User: What surface of the target does this minibinder cover?

The target is bacterial D-aminoacyl-tRNA deacylase: MKAVIQRVTRAAVSVGSETVGKIESGLLVLLGVAEGDTDADAEKLASKVAKLRIFSDENGKLSKSVTDIDGGILTVSNFTLCGNCSRGNRPDFTAAAKAEEAKRLYLHFIDAVERSGVKNSASGRFGADMKISAELDGPVTIVIDTDTL

The starting binder has 78 residues: GRYGVNVFAPAETPAPNSVTFKLPKGARILKVELEVAEGSASLVKATIEPLKEPDRWKATIKPSKPVGLVMVRLLVED

Co-folded model of the target and the binder:
């Protein structure tokens, strides 16, 4: 299971004209569910994301998690994180889980984020055509793949 | 302003399931959508009601078939 995690001062997701999810200070998480991913992968990734020490303390050191600052997590499904570009110029997405299993594990990930102590949880709409607005903070961007944890 | 709030509820069948949650005082629920881990959201009836406490709400979920996790998406205005 793959995640791109971005520290933000604010982020929002819209479908058409509707804002379906929004946070202030926290993390924007782009989530890619791969074929063969499990409930355990979703739980492990959610715990890791919630505990990442990428927020500054009073001394300017990156020592605080999103939970330590009472920050938000905005989760957005993005199967294109599973794209393989090693063969030609057209990305191959066959490594992505099928839509039904991807949705199940996406919901499991969001549930696991909330159970990890993130009170300000929001999400996109699975399978929708989404627009994301964000103010990147830093920037700080972390890429995690559960295959390499 | 307007924003989405996610609420996860147990979805055991056939028994009704409920969860209590908080919204800011004076918040209005403009829209309720369901997302289900398995099958279709059309298999689930949901009611959202205010409780006695001014910032407390209850979601009651009644699936007709197994659907796994249920996420209740609320569009809220405060």
């Amino acid at each position: 299971m793959k995640a791109v995690i971005q520290r933000v001062t604010r982020a929002a997701v819209s479908v058409g004209s509707e804002t379906v999810g929004k946070i202030e200070s926290g993390l924007l998480v782009l989530l890619g569910v791969a074929e063969g991913d499990t409930d355990a992968d979703a739980e492990k990734l959610a715990s890791k994301v919630a505990k990442l020490r990428i927020f500054s303390d009073e001394n300017g050191k990156l020592s605080k998690s999103v939970t330590d600052i009472d920050g938000g997590i905005l989760t957005v499904s993005n199967f294109t994180l599973c794209g393989n570009c090693s063969r030609g110029n057209r990305p191959d997405f066959t490594a992505a889980a099928k839509a039904e299993e991807a949705k199940r594990l996406y919901l499991h990930f969001i549930d696991a984020v909330e159970r990890s102590g993130v009170k300000n949880s929001a999400s996109g709409r699975f399978g929708a055509d989404m627009k994301i607005s964000a103010e990147l903070d830093g920037p700080v961007t972390i890429v995690i793949d559960t295959d390499t944890l | 302003g307007r924003y989405g709030v996610n609420v996860f509820a147990p979805a055991e069948t056939p028994a009704p399931n409920s969860v209590t949650f908080k919204l800011p005082k004076g918040a209005r629920i403009l829209k309720v959508e369901l997302e289900v881990a398995e099958g279709s959201a059309s298999l689930v009836k949901a009611t959202i009601e205010p409780l006695k406490e001014p910032d407390r709400w209850k979601a009651t979920i009644k699936p007709s078939k197994p659907v796994g996790l249920v996420m209740v998406r609320l569009l809220v205005e405060d």

Model: It covers a helix face, where L107 and I110 lie among charged side chains, along with neighbouring strands around V20 and S123 and a loop carrying R125. All structures and changes in binding described here come from computation, not measurement.

User: What does F8Y do in the binder's first strand?

Model: It is predicted to weaken binding. F8 rests against the target's L107, I110, D111 and E114, while the tyrosine design cannot be placed reliably. The added hydroxyl may be hard to accommodate there. The start remains the working design.

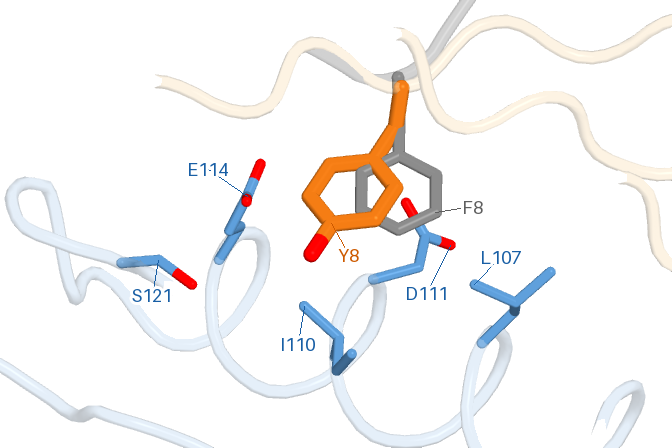
F8Y is shown near target L107, I110, D111 and E114, with the old side chain gray, the new one orange and target residues blue. These views use one predicted model apiece and draw its polar contacts as dashes; the discussion ignores those that don't recur across predictions.

User: What about G4E with A37E?

Model: The pair ranks worse and is dropped. Binder G4 grazes the target strand at T19 to G21, and A37, in a loop, lies against target R104. With both glutamates, the binding position is uncertain. Either small residue may occupy a space that a glutamate would crowd.

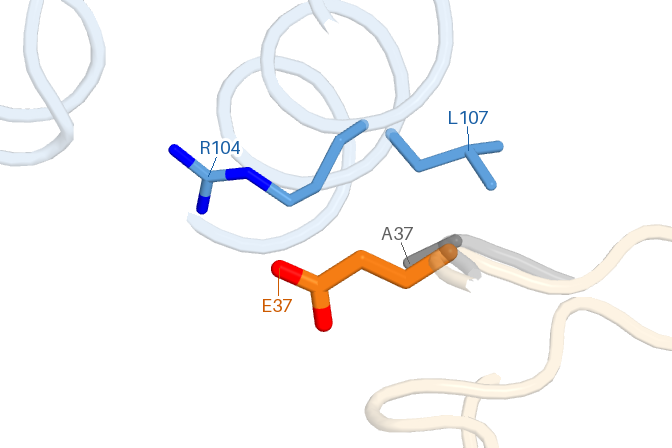
A37E is shown beside target R104 and L107.

User: And E33Y with E35F, in the third strand?

Model: Predicted binding is weaker, so neither is kept. Binder E33 forms a salt bridge with target R125, and E35 only brushes the helix and loop. The aromatic design has no dependable placement. Losing the charge pair is a plausible cause, but the replacements are not separated.

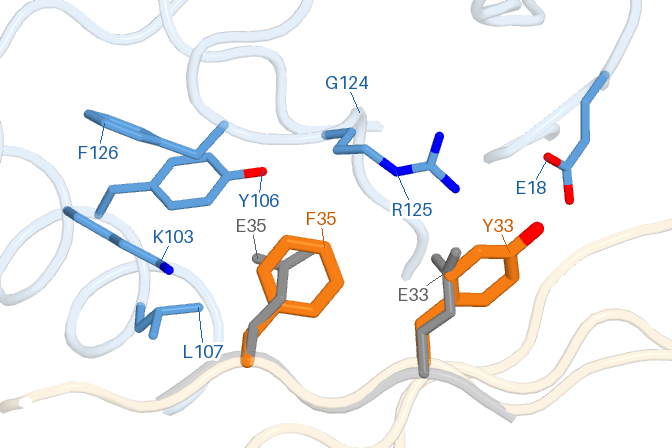
E33Y and E35F appear with target residues including Y106, R125 and F126.

User: How do V19K and E38K fare?

Model: They bring a predicted gain and enter the working design. Binder position 19, in the second strand, has no steady contact before or after, and loop position 38 loses its packing against target R104. Elsewhere, binder N6 switches its hydrogen bond from target S123 to E114, and binder L69 reaches target L107. These shifts do not reveal which lysine helps.

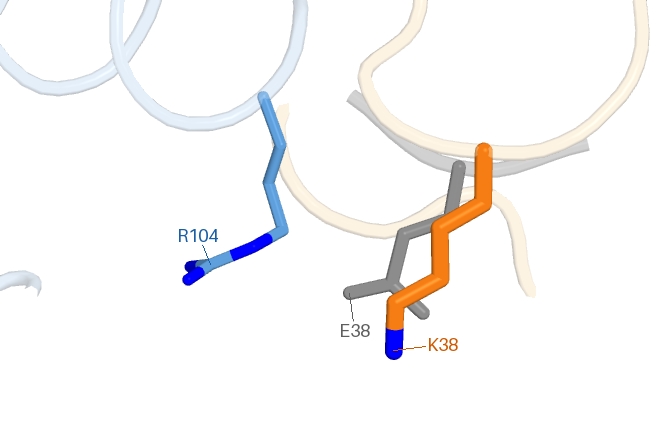
E38K is shown with target R104.

User: What happens with A9L in the first strand?

Model: It ranks better and is carried forward. Neither alanine nor leucine touches the target consistently, so the contacts leave this unexplained.

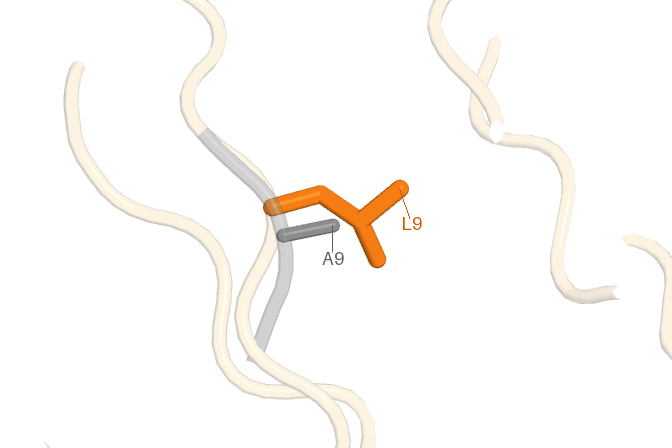
A9L is shown with no target residue close enough to draw.

User: And F8L next door?

Model: This replacement is predicted to strengthen binding and is kept. Leucine still packs against target I110 and D111 but lets go of E114. Binder Y3 gains contact with target T19 and K22, and binder G4 forms a backbone hydrogen bond with T19, although binder N6 and R73 each lose a hydrogen bond. A smaller hydrophobic side chain may let the first strand settle more comfortably.

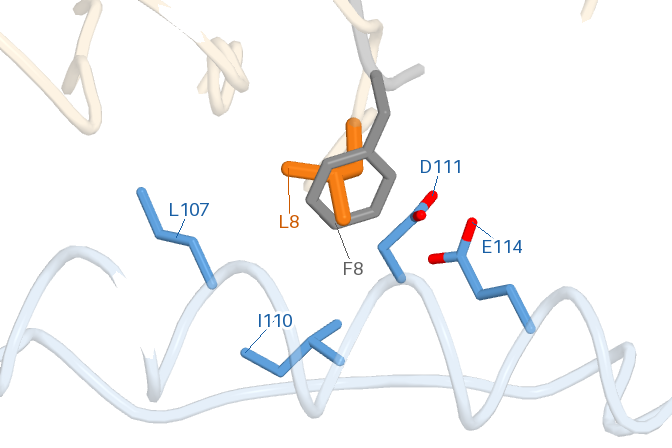
F8L is shown against target L107, I110, D111 and E114.

User: What does A37S do in the loop?

Model: Predicted binding is about the same, so alanine stays. Serine keeps the contact with target R104 and adds L107, while binder V36 loses a backbone hydrogen bond to target K103 and binder R73 parts from target R125. Serine seems small enough to fit, without a net benefit.

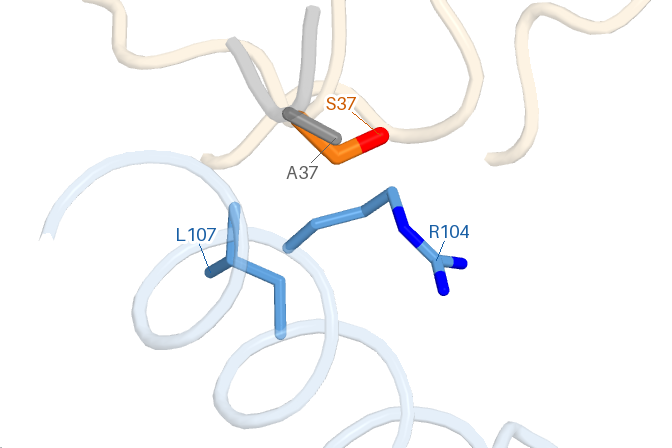
A37S appears beside target R104 and L107.

User: And A37W?

Model: That is a large predicted loss, and it is discarded. Alanine tucks against target R104, whereas the tryptophan design finds no reliable binding position. The bulky ring probably lacks room between the binder loop and the target helix.

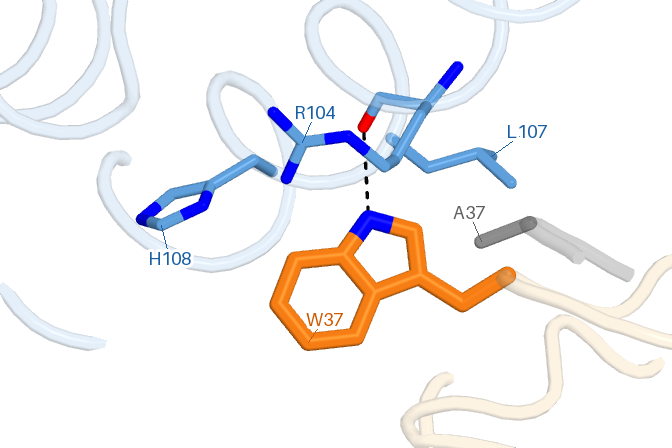
A37W is shown with target R104, L107 and H108.

User: What about T20E in the binder's second strand?

Model: It ranks about level, leaving the working design unchanged. Neither side chain makes a lasting target contact, which may be why the added charge matters little.

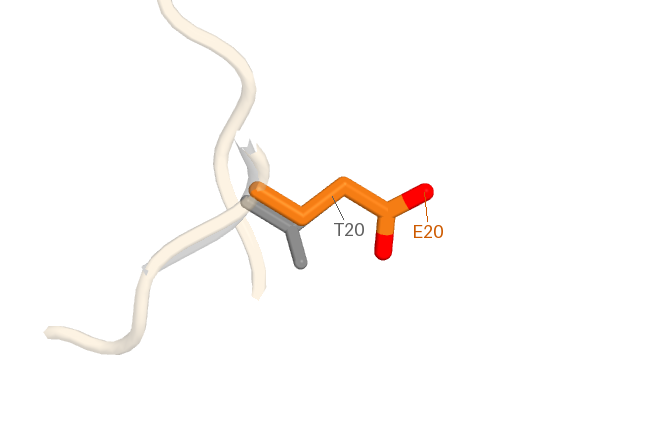
T20E is shown without target residues, as none lies close enough.

User: How about K19Q with L69M?

Model: Together they are predicted to impair binding and are not kept. In the working design, binder K19 now forms a salt bridge with target E114, which neutral glutamine loses. L69, in the sixth strand, covers target L107, H108 and D111, and methionine misses H108. Binder K38, by now touching target R104, also loses that contact. Any of these losses could contribute.

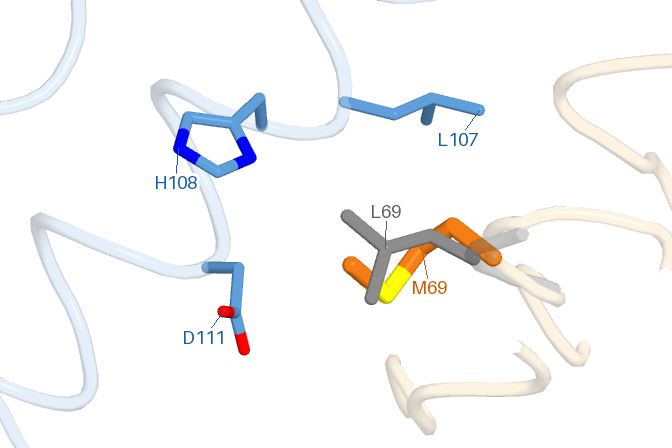
L69M is shown against target L107, H108 and D111.

User: What does L74A do in the sixth strand?

Model: Predicted binding is stronger, and A74 joins the working design. The position has no steady target contact with either side chain. Its neighbour R73, however, stops packing against target R125, settles against V20, and gains hydrogen bonds to the V20 backbone and S123. The benefit may therefore be indirect, through repositioning of this arginine.

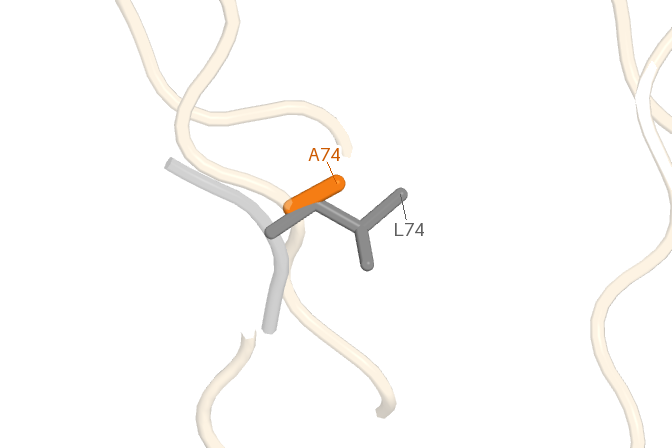
L74A is shown with no target residue near enough to include.

User: And N6F with L69F?

Model: There is little predicted change, so neither is adopted. Binder F6 trades a hydrogen bond to target S123 for packing against I110 and S121 to S123, while F69 touches the same residues as leucine. Binder E35 gains a salt bridge with target K103, but binder M71 leaves target I110 and R73 loses its hydrogen bond to V20. The gains and losses may cancel.

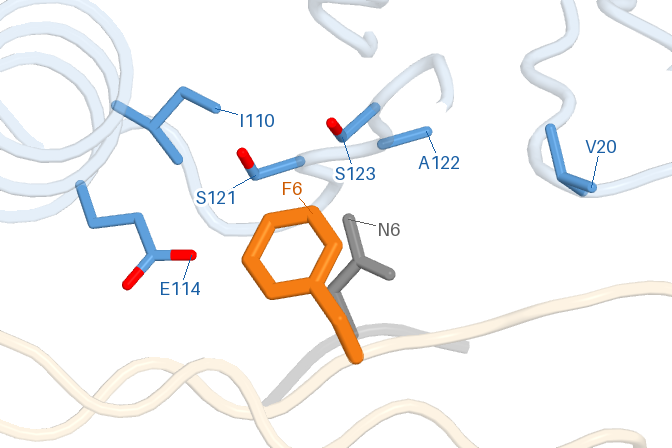
N6F appears among target residues including I110, S121, A122 and S123.

User: What happens with L8K?

Model: It ranks far worse, and leucine stays. L8 sits against target I110 and D111, but the lysine design yields no trustworthy arrangement. Despite the acidic residues nearby, this spot appears to need nonpolar packing, and partly burying a charge would be costly.

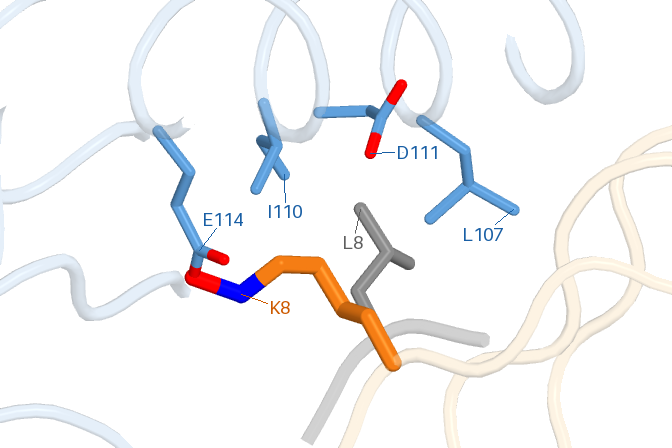
L8K is shown near target L107, I110, D111 and E114.

User: How does A37V fare?

Model: Predicted binding is much weaker, so it is dropped. Valine touches target L107 as well as R104, yet binder K38 loses R104 and binder K31 loses its salt bridge to target E18. Since serine is tolerated and tryptophan is not, even a branched side chain of modest size may push the binder out of position.

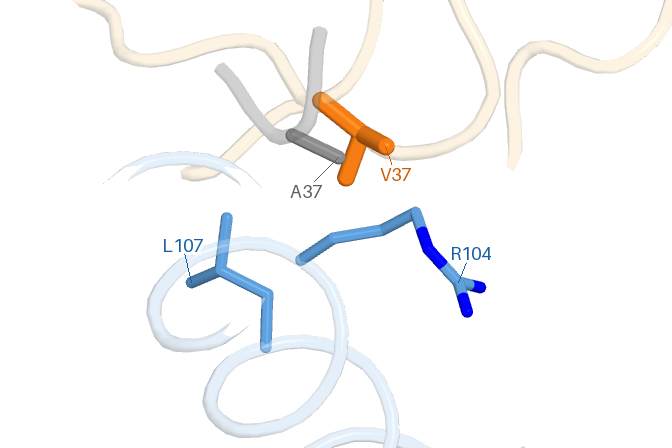
A37V is shown next to target R104 and L107.

User: What about E35Y?

Model: It is predicted to impair binding greatly and is not kept. Where glutamate only skims the target, tyrosine packs against R125 and hydrogen bonds to it. However, binder K19 loses its salt bridge to target E114, and binder R73 its hydrogen bond to target V20. Accommodating the ring may disturb the wider interface, which also fits the earlier design containing E35F.

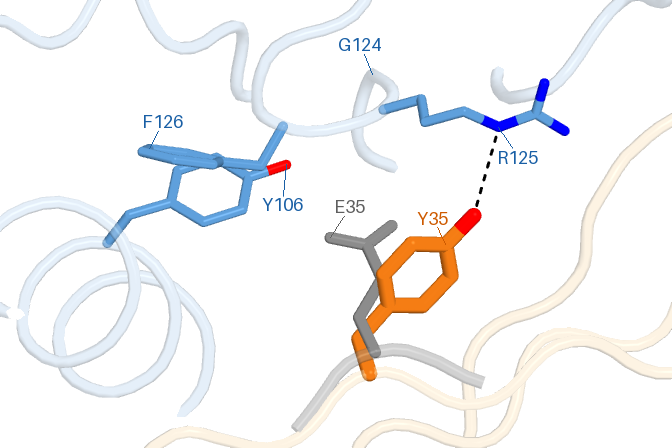
E35Y appears with target Y106, G124, R125 and F126.

User: And L8F with A37S?

Model: The pair gives a large predicted loss, and the working design stands. Phenylalanine adds target L107 and E114 to leucine's contacts, and serine stays against R104. Binder G4 gains a backbone hydrogen bond to target V20, but the K19 salt bridge and M71's packing on target I110 disappear. The earlier single replacements point toward phenylalanine, though a combined effect is possible.

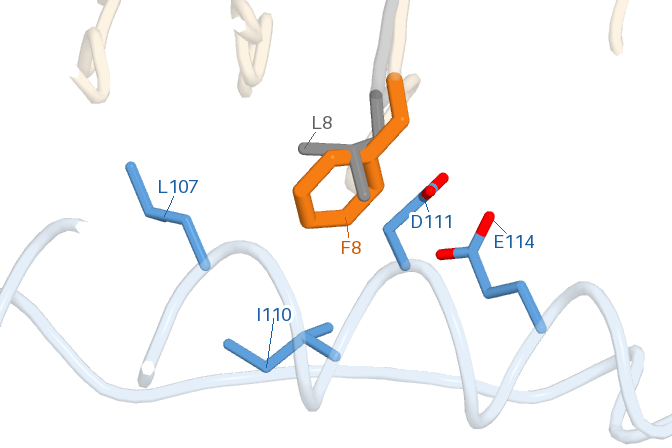
L8F is shown against target L107, I110, D111 and E114.

User: What do K38G and L69Q do?

Model: This design ranks far worse and is set aside. Glycine gives up the contact with target R104, and glutamine keeps D111 but loses L107 and H108. Binder R73 also leaves target V20. Reduced hydrophobic cover on the helix, a more flexible loop, or both could be responsible.

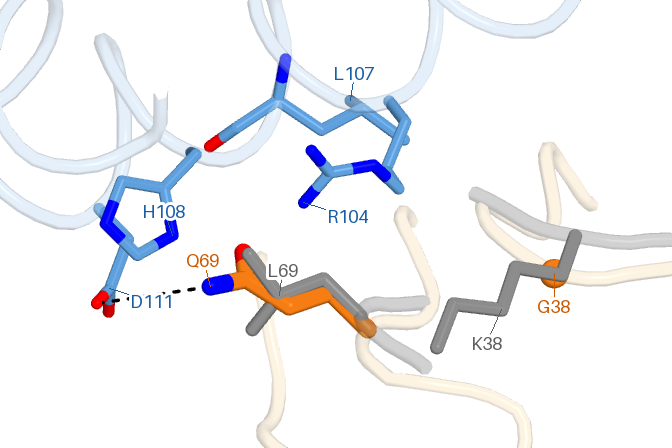
K38G and L69Q appear with target R104, L107, H108 and D111.

User: Which design is best overall?

Model: The one carrying F8L, A9L, V19K, E38K and L74A. It ranks far better than the start, and its interface is modelled with confidence.

Its sequence is: GRYGVNVLLPAETPAPNSKTFKLPKGARILKVELEVAKGSASLVKATIEPLKEPDRWKATIKPSKPVGLVMVRALVED

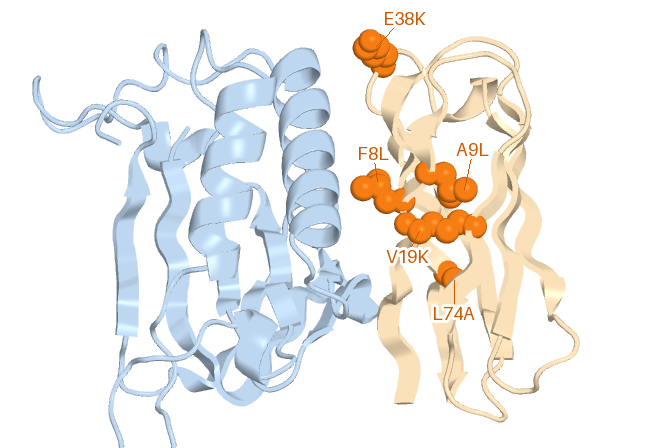
The whole final complex is shown with the target pale blue, the binder pale orange and side chains that differ from the start as orange spheres.

User: What does this target want from a binder?

Model: The predictions favor nonpolar side chains at binder L8, L69 and M71 over the target helix around L107 and I110. At position 8, leucine is preferred to an aromatic ring or lysine. Position 37, against target R104, does best as small as alanine or serine.

Along the target strands, the favored design hydrogen bonds through binder G4 to T19, N6 to S123, and R73 to V20, S123 and the adjoining G124. Binder K19, K31 and E33 form salt bridges with target E114, E18 and R125, respectively. L9 and A74 are favored without steady contacts of their own.

The predictions argue against bulk at 37 and tyrosine at 35 and, less certainly because the replacements are paired, against a polar residue at 69 or removing the charges at 19, 33 and 38. Extra local contacts often bring no predicted gain when others are lost across the interface.